Side-chain swaps in a minibinder against a bacterial antibiotic biosynthesis monooxygenase

The target is a bacterial antibiotic biosynthesis monooxygenase.

Target sequence: MFLRIWTYGVLPDALNRFVAAYGPDGEWARLFARADGFLGTELFRDAGGGTRFVTVDRWRDEADWTAFLARWAQDYRTLDGRLAPLTGGQALLFEGASPGR

Starting binder sequence: SEEEVRKEAAKVVLELLKEKKPKVVDEESFNKALNEAYYLFRKFYRERGLKIGDLDAYELAKEVLEQYVKEN

A model of the two together, with the target as the first chain:
């Protein structure tokens, strides 16, 4: 399994739209699901109840992530550009594979 | 510098493509080769402890693959 973990600072007026778009059934999950190796995304809100969120994207392996972007880069760019105004910033916190068995 | 790292990465990935000699004759084979080139760019940066954005790495990989196809 290969994980990609993002953090987001969400604009207060954008919370409902952000949760809808970045949640497990949202626009990002639907785009990623075009790829066979996408296993799902989960959305988490900071326990303090603020506007900081984390997503955890699960992929079968790293090659499936790179194949997704090689195939769907334009859709990825378009969606990222349309949704960027919902946040004041985002960063990749972590990406990594499960250690070998 | 970032520019020097990009140029070195492009040189390394292009050399690897020239060794592998992927046949690029249609959209499917182009996307397959692009996936490989993109993976090689990610590997280059990761092995050196350097960071690059996903779309930036994709665009550089695409440019290098297009150069390979034009020359071969």
């Amino acid at each position: 399994m290969f994980l990609r973990i993002w953090t987001y600072g969400v604009l207060p007026d954008a919370l409902n739209r952000f949760v809808a778009a970045y949640g497990p059934d949202g626009e990002w999950a639907r785009l990623f699901a075009r790829a066979d190796g996408f296993l799902g995304t989960e959305l988490f809100r900071d326990a303090g109840g603020g506007t900081r969120f984390v997503t955890v994207d699960r992929w079968r392996d790293e090659a499936d992530w790179t194949a997704f972007l090689a195939r769907w880069a334009q859709d990825y760019r378009t969606l990222d550009g349309r949704l960027a105004p919902l946040t004041g910033g985002q960063a990749l916190l972590f990406e990594g594979a499960s250690p070998g068995r | 510098s970032e520019e020097e790292v990009r140029k070195e990465a492009a040189k390394v990935v292009l050399e690897l493509l020239k060794e592998k000699k992927p046949k690029v004759v249609d959209e499917e084979s182009f996307n397959k080769a692009l996936n490989e080139a993109y993976y090689l760019f990610r590997k280059f940066y990761r092995e050196r402890g350097l960071k690059i954005g996903d779309l930036d790495a994709y665009e550089l990989a695409k440019e290098v693959l297009e150069q390979y196809v034009k020359e071969n």

All structures and changes in binding described here are computed predictions, not measurements.

What does R42L do to the starting design, where R42 in the binder's second helix forms salt bridges with target E62 and E95, rests against T66 and lies near the like-charged R4?

Prediction: The variant is expected to be a far weaker binder, and the starting design stays. No reliable bound arrangement emerges. Leucine removes the repulsion from target R4, but losing the attraction to the glutamates probably costs much more.

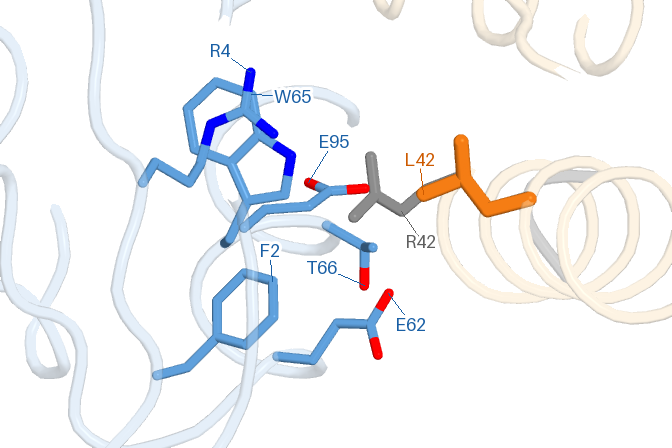
R42L is laid onto the earlier design's pose, with the old side chain in gray, the new one in orange and target residues F2, R4, E62, W65, T66 and E95 in blue. Each close-up shows one of several predicted models, with close polar atoms joined by dashes; the discussion ignores those that don't recur across predictions.

Binder N35, also in the second helix, lies against target T66 and A67, hydrogen bonding to T66 and to the backbone of A67. How does N35Y fare?

Prediction: It scores far below the starting design and is dropped. Its position on the target is uncertain, but a likely explanation is that the helices come too close here to admit an aromatic ring.

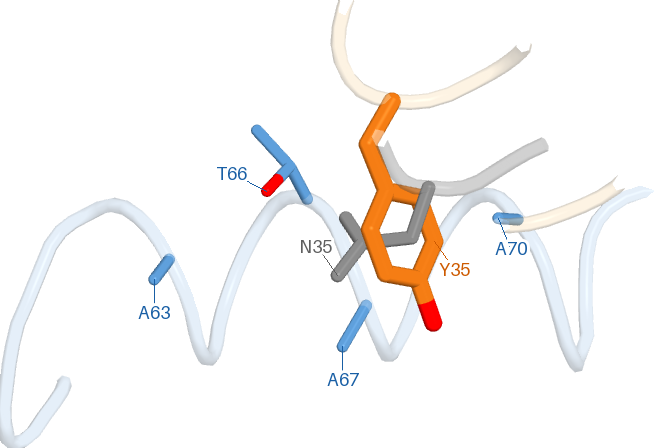
N35Y is shown with target A63, T66, A67 and A70.

In the binder's third helix, Y58 lies across target L69, A70 and A73. What happens with Y58W?

Prediction: The swap is computed to be highly unfavorable and is not kept. The model cannot place this variant with confidence. Tyrosine may fit this shallow, alanine-rich patch in a way that tryptophan's wider double ring cannot.

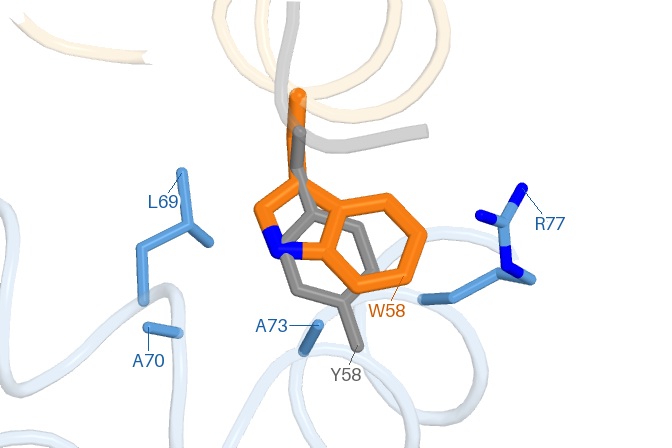
Y58W appears beside target L69, A70, A73 and R77.

What is the effect of L55D, at a third-helix position where the binder's leucine sits against target Y76 and R77?

Prediction: This variant is predicted to bind far more weakly than the starting design, which remains in place. No dependable complex forms in the model. Aspartate could in principle pair with arginine, but the site seems to need nonpolar contact with the tyrosine ring and the arginine's carbon chain.

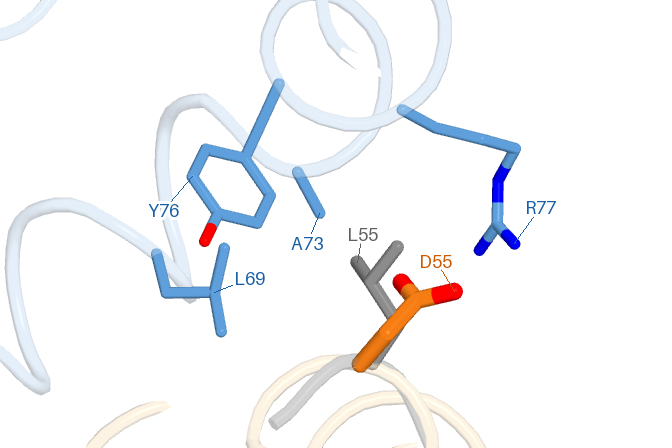
L55D is overlaid on the earlier design's pose near target L69, A73, Y76 and R77.

N35G removes the binder side chain that touches and hydrogen bonds to target T66 and A67. How does it compare with the starting design?

Prediction: It is predicted to bind far more tightly and becomes the best design so far, so G35 is carried forward. Glycine hydrogen bonds to target T66 through its backbone. Together with the tyrosine result, this suggests that space is scarce here, and that asparagine crowds the helices despite its hydrogen bonds.

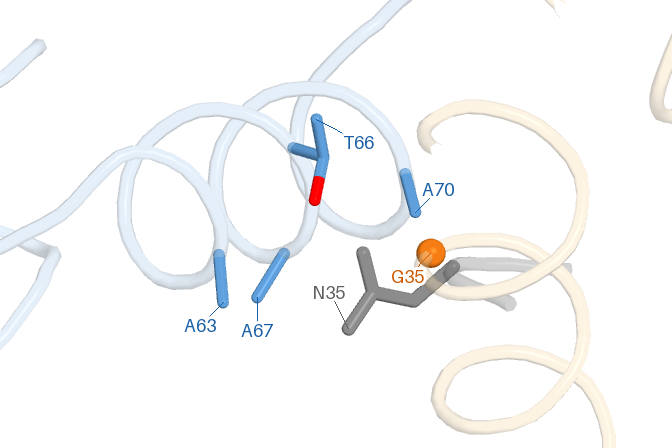
N35G is drawn with target A63, T66, A67 and A70.

Binder Y39 reaches from the second helix to lean on target E62 and T66. What follows from Y39K?

Prediction: The swap is predicted to destabilize the complex greatly and is set aside. The variant has no well-defined placement. Any attraction between lysine and target E62 apparently fails to replace the broad contact of the ring.

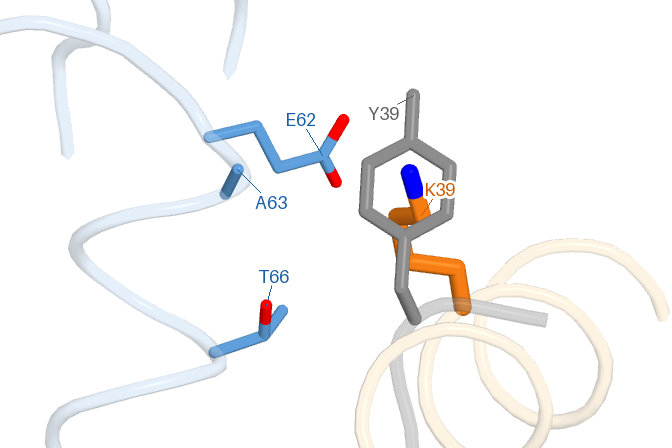
Y39K is seen alongside target E62, A63 and T66.

Its neighbor in the binder, Y38, contacts target T66 and L69. What does Y38R change?

Prediction: The variant scores far below the best design so far and is discarded. Its contacts cannot be assigned reliably. A charged, flexible arginine is probably a poor partner for the nonpolar surface of target L69.

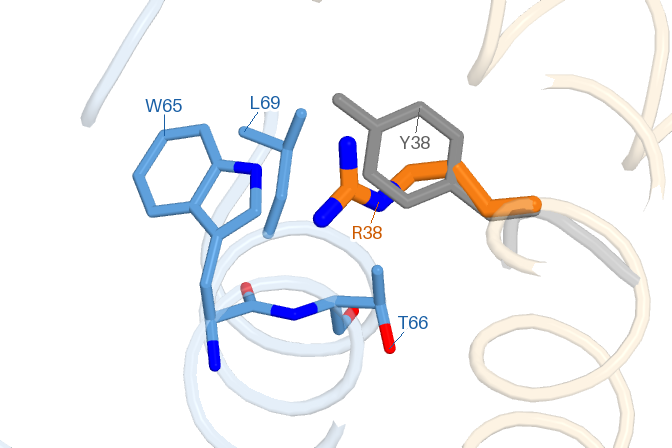
Y38R is laid onto the earlier design's pose beside target W65, T66 and L69.

What if binder L55, which rests on target Y76 and R77, stays hydrophobic but becomes shorter through L55V?

Prediction: A far weaker binder is expected, so leucine stays. The model finds no convincing way to dock the variant. Nonpolar character alone appears insufficient: valine has less reach, and its branching near the backbone suits a helix less well.

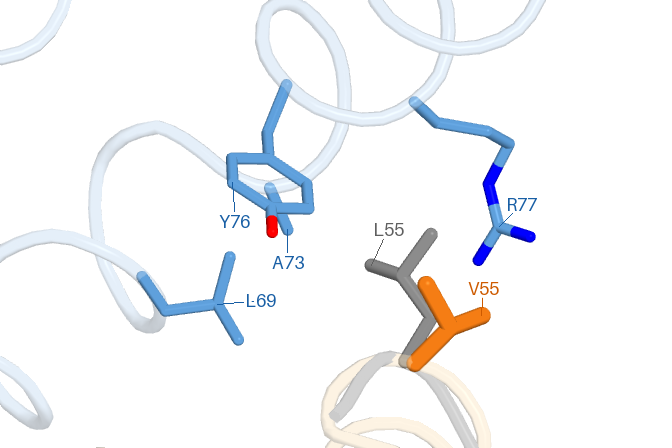
L55V is superimposed on the earlier design's pose with target L69, A73, Y76 and R77.

Y39W puts a different aromatic ring where the binder's tyrosine meets target E62 and T66. How does that turn out?

Prediction: It is computed to be strongly unfavorable, and Y39 is retained. The bound geometry is unresolved. Since lysine also does poorly, the position may depend on tyrosine's particular size and shape.

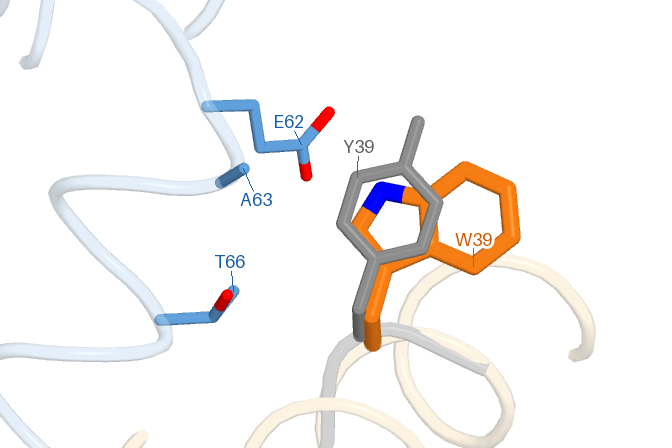
Y39W is shown next to target E62, A63 and T66.

How does the binder respond to L55N, which trades the leucine against target Y76 and R77 for a neutral, polar side chain of similar shape?

Prediction: The variant is predicted to bind much more weakly and is left behind. Again there is no trustworthy pose. The aspartate, valine and asparagine results together suggest that this position needs both leucine's reach and its nonpolar surface.

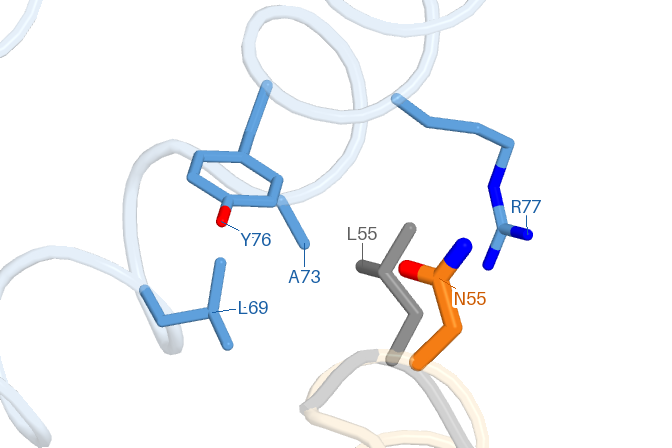
L55N is placed on the earlier design's pose among target L69, A73, Y76 and R77.

Binder L34, in the second helix, touches target A70. What comes of L34P?

Prediction: This swap is predicted to destabilize the complex severely and is rejected. The variant cannot be positioned with any certainty. Proline lacks the backbone hydrogen that a helix uses for bonding, so it may distort the helix that carries much of the interface.

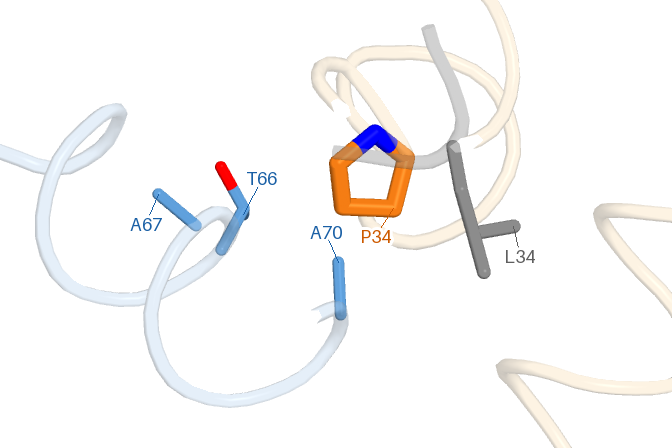
L34P appears with target T66, A67 and A70.

In the best design so far, binder R42 still pairs with target E62 and E95, close to the positive R4. What does R42A do?

Prediction: It scores far below that design, so arginine remains. Alanine only grazes target E62, and the salt bridges from this position are gone. As with leucine, the lost charge pairing is the likely cause.

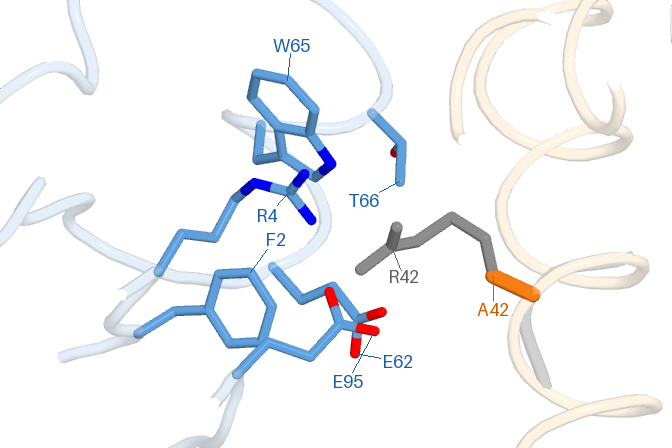
R42A is drawn among target F2, R4, E62, W65, T66 and E95.

What about L34W, which enlarges the binder side chain lying against target A70?

Prediction: The result is expected to be a much weaker binder, and L34 is kept. No clear binding mode is found. Tryptophan, unlike proline, is compatible with a helix, so the trouble here may be bulk, either against the target or within the binder.

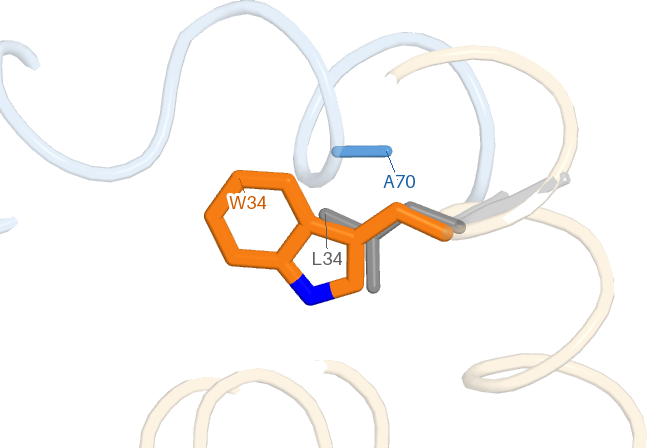
L34W is overlaid on the earlier design's pose beside target A70.

From the binder's third helix, D54 forms a salt bridge with target R4 and sits against W65. How does D54W fare?

Prediction: The swap is computed to be very unfavorable and goes no further. The complex is too uncertain to show new contacts. Tryptophan gives up the charge that complements target R4 and may also crowd the site, and this variant cannot separate those effects.

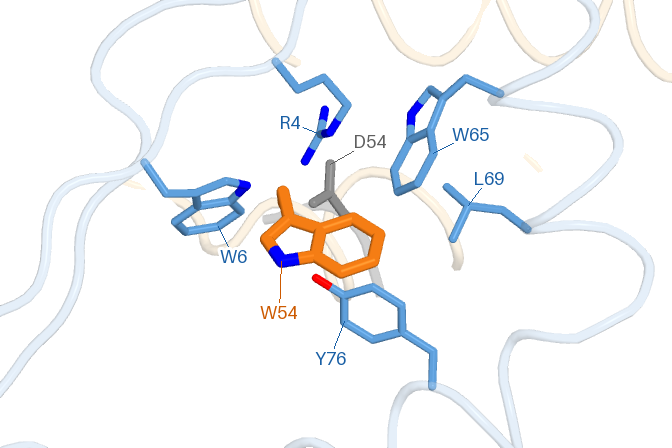
D54W is shown with target R4, W6, W65, L69 and Y76.

Binder R6 is in the first helix and makes no lasting contact with the target. What is the effect of R6I?

Prediction: Predicted binding is essentially unchanged, and the swap is not adopted. Isoleucine does not engage the target either, which probably explains why the change in chemistry matters so little.

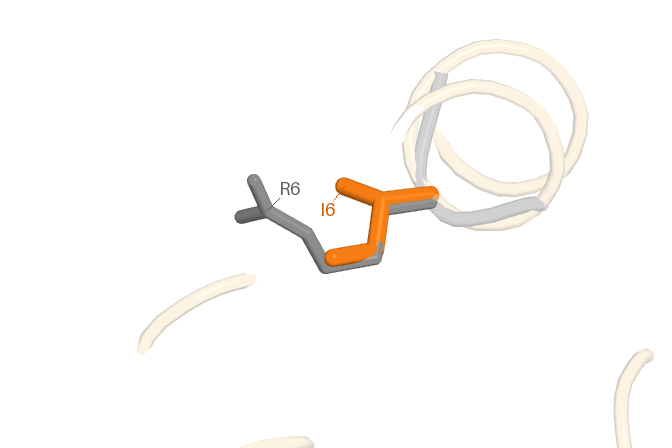
R6I is shown with no target residue near enough to draw.

Binder F41 belongs to the second helix but has no consistent contact with the target. What happens with F41V?

Prediction: The variant is expected to be a stronger binder, and V41 joins G35 in the best design so far. Valine likewise makes no regular contact with the target, so the contacts do not explain the gain. An indirect effect on the binder's own packing is possible.

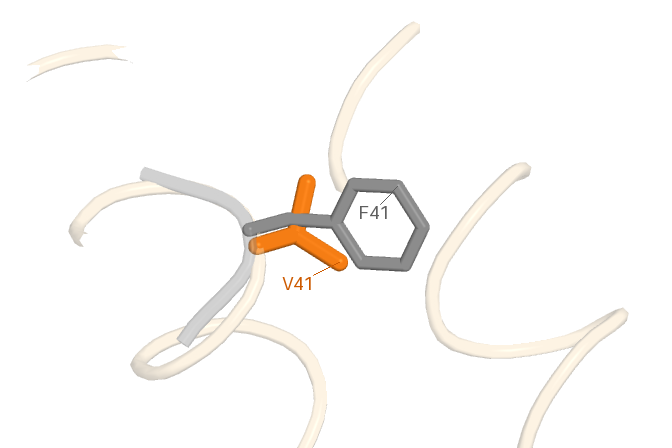
F41V appears without target residues, as none lies close enough.

In this updated design, binder Y38 hydrogen bonds to target W65 as well as touching T66 and L69. How does Y38I compare?

Prediction: The swap is predicted to stabilize the complex and is carried forward with G35 and V41. Isoleucine loses the hydrogen bond, keeps contact with target T66 and L69, and adds A70. Elsewhere, binder D54 gains a hydrogen bond to target Y76. A compact nonpolar side chain may let the surfaces settle together better than tyrosine does, which would also fit the poor result for the long, charged arginine.

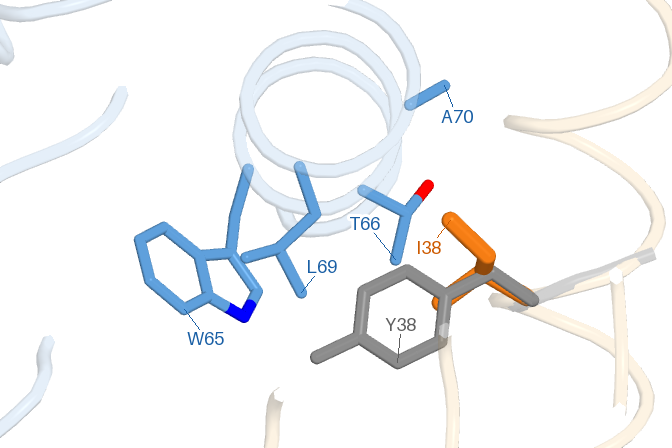
Y38I is seen with target W65, T66, L69 and A70.

Binder G35 hydrogen bonds to target T66 through its backbone. What does adding a methyl group with G35A do?

Prediction: The variant scores about level with the best design so far, and glycine stays. Alanine preserves the backbone hydrogen bond and also touches target A67, with no clear benefit. There seems to be room for a methyl group here, though little for asparagine or tyrosine.

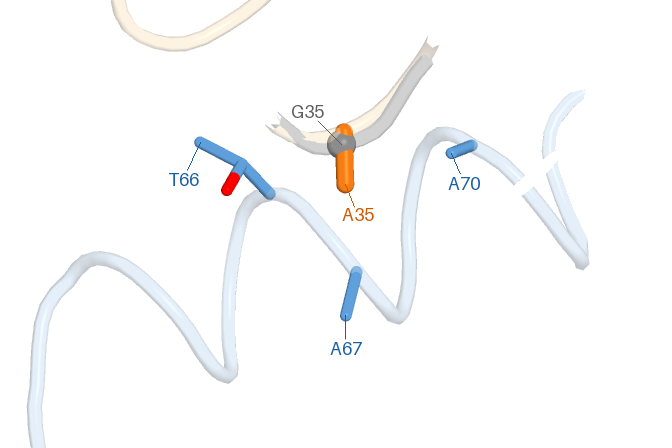
G35A is drawn beside target T66, A67 and A70.

The best design overall is N35G+Y38I+F41V. It is predicted to bind far more tightly than the starting design, and its interface is modelled with confidence.

Final binder sequence: SEEEVRKEAAKVVLELLKEKKPKVVDEESFNKALGEAIYLVRKFYRERGLKIGDLDAYELAKEVLEQYVKEN

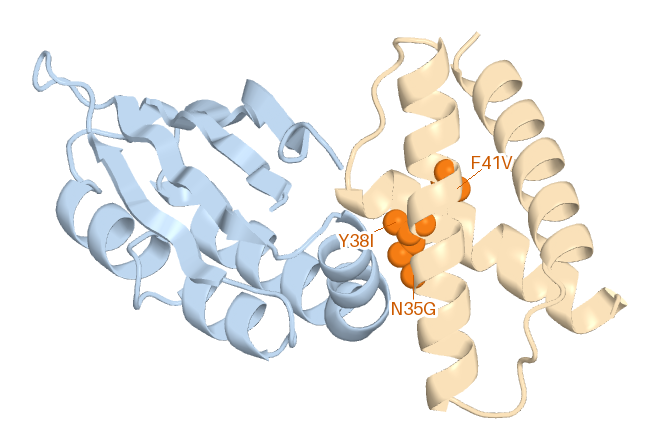
The whole final complex is shown with the target in pale blue, the binder in pale orange and the side chains that differ from the start as orange spheres.

What does this target want from a binder? The predictions favor a close fit against the target helix that carries T66, A67, L69 and A70. That calls for glycine or alanine at binder position 35 and a compact hydrophobic residue, isoleucine, at 38. Around these, they favor keeping binder L34 on target A70, binder Y39 on target E62 and T66, binder Y58 across target L69, A70 and A73, and binder L55 against target Y76 and R77. Valine is preferred to phenylalanine at binder position 41, for reasons the contacts do not reveal.

Complementary charges complete the modelled interface. Binder R42 pairs with target E62 and E95, and binder D54 with target R4, and every swap tried at these positions is predicted to weaken binding greatly. Binder R46 pairs with the same glutamates and binder E59 with target R77, though no variant tests them.

The predictions argue against removing the charges at binder positions 42 and 54, placing a bulky residue at 35, and putting tryptophan at 34, 39 or 58. They also disfavor proline at 34, arginine at 38, lysine at 39, and a shorter or polar side chain at 55.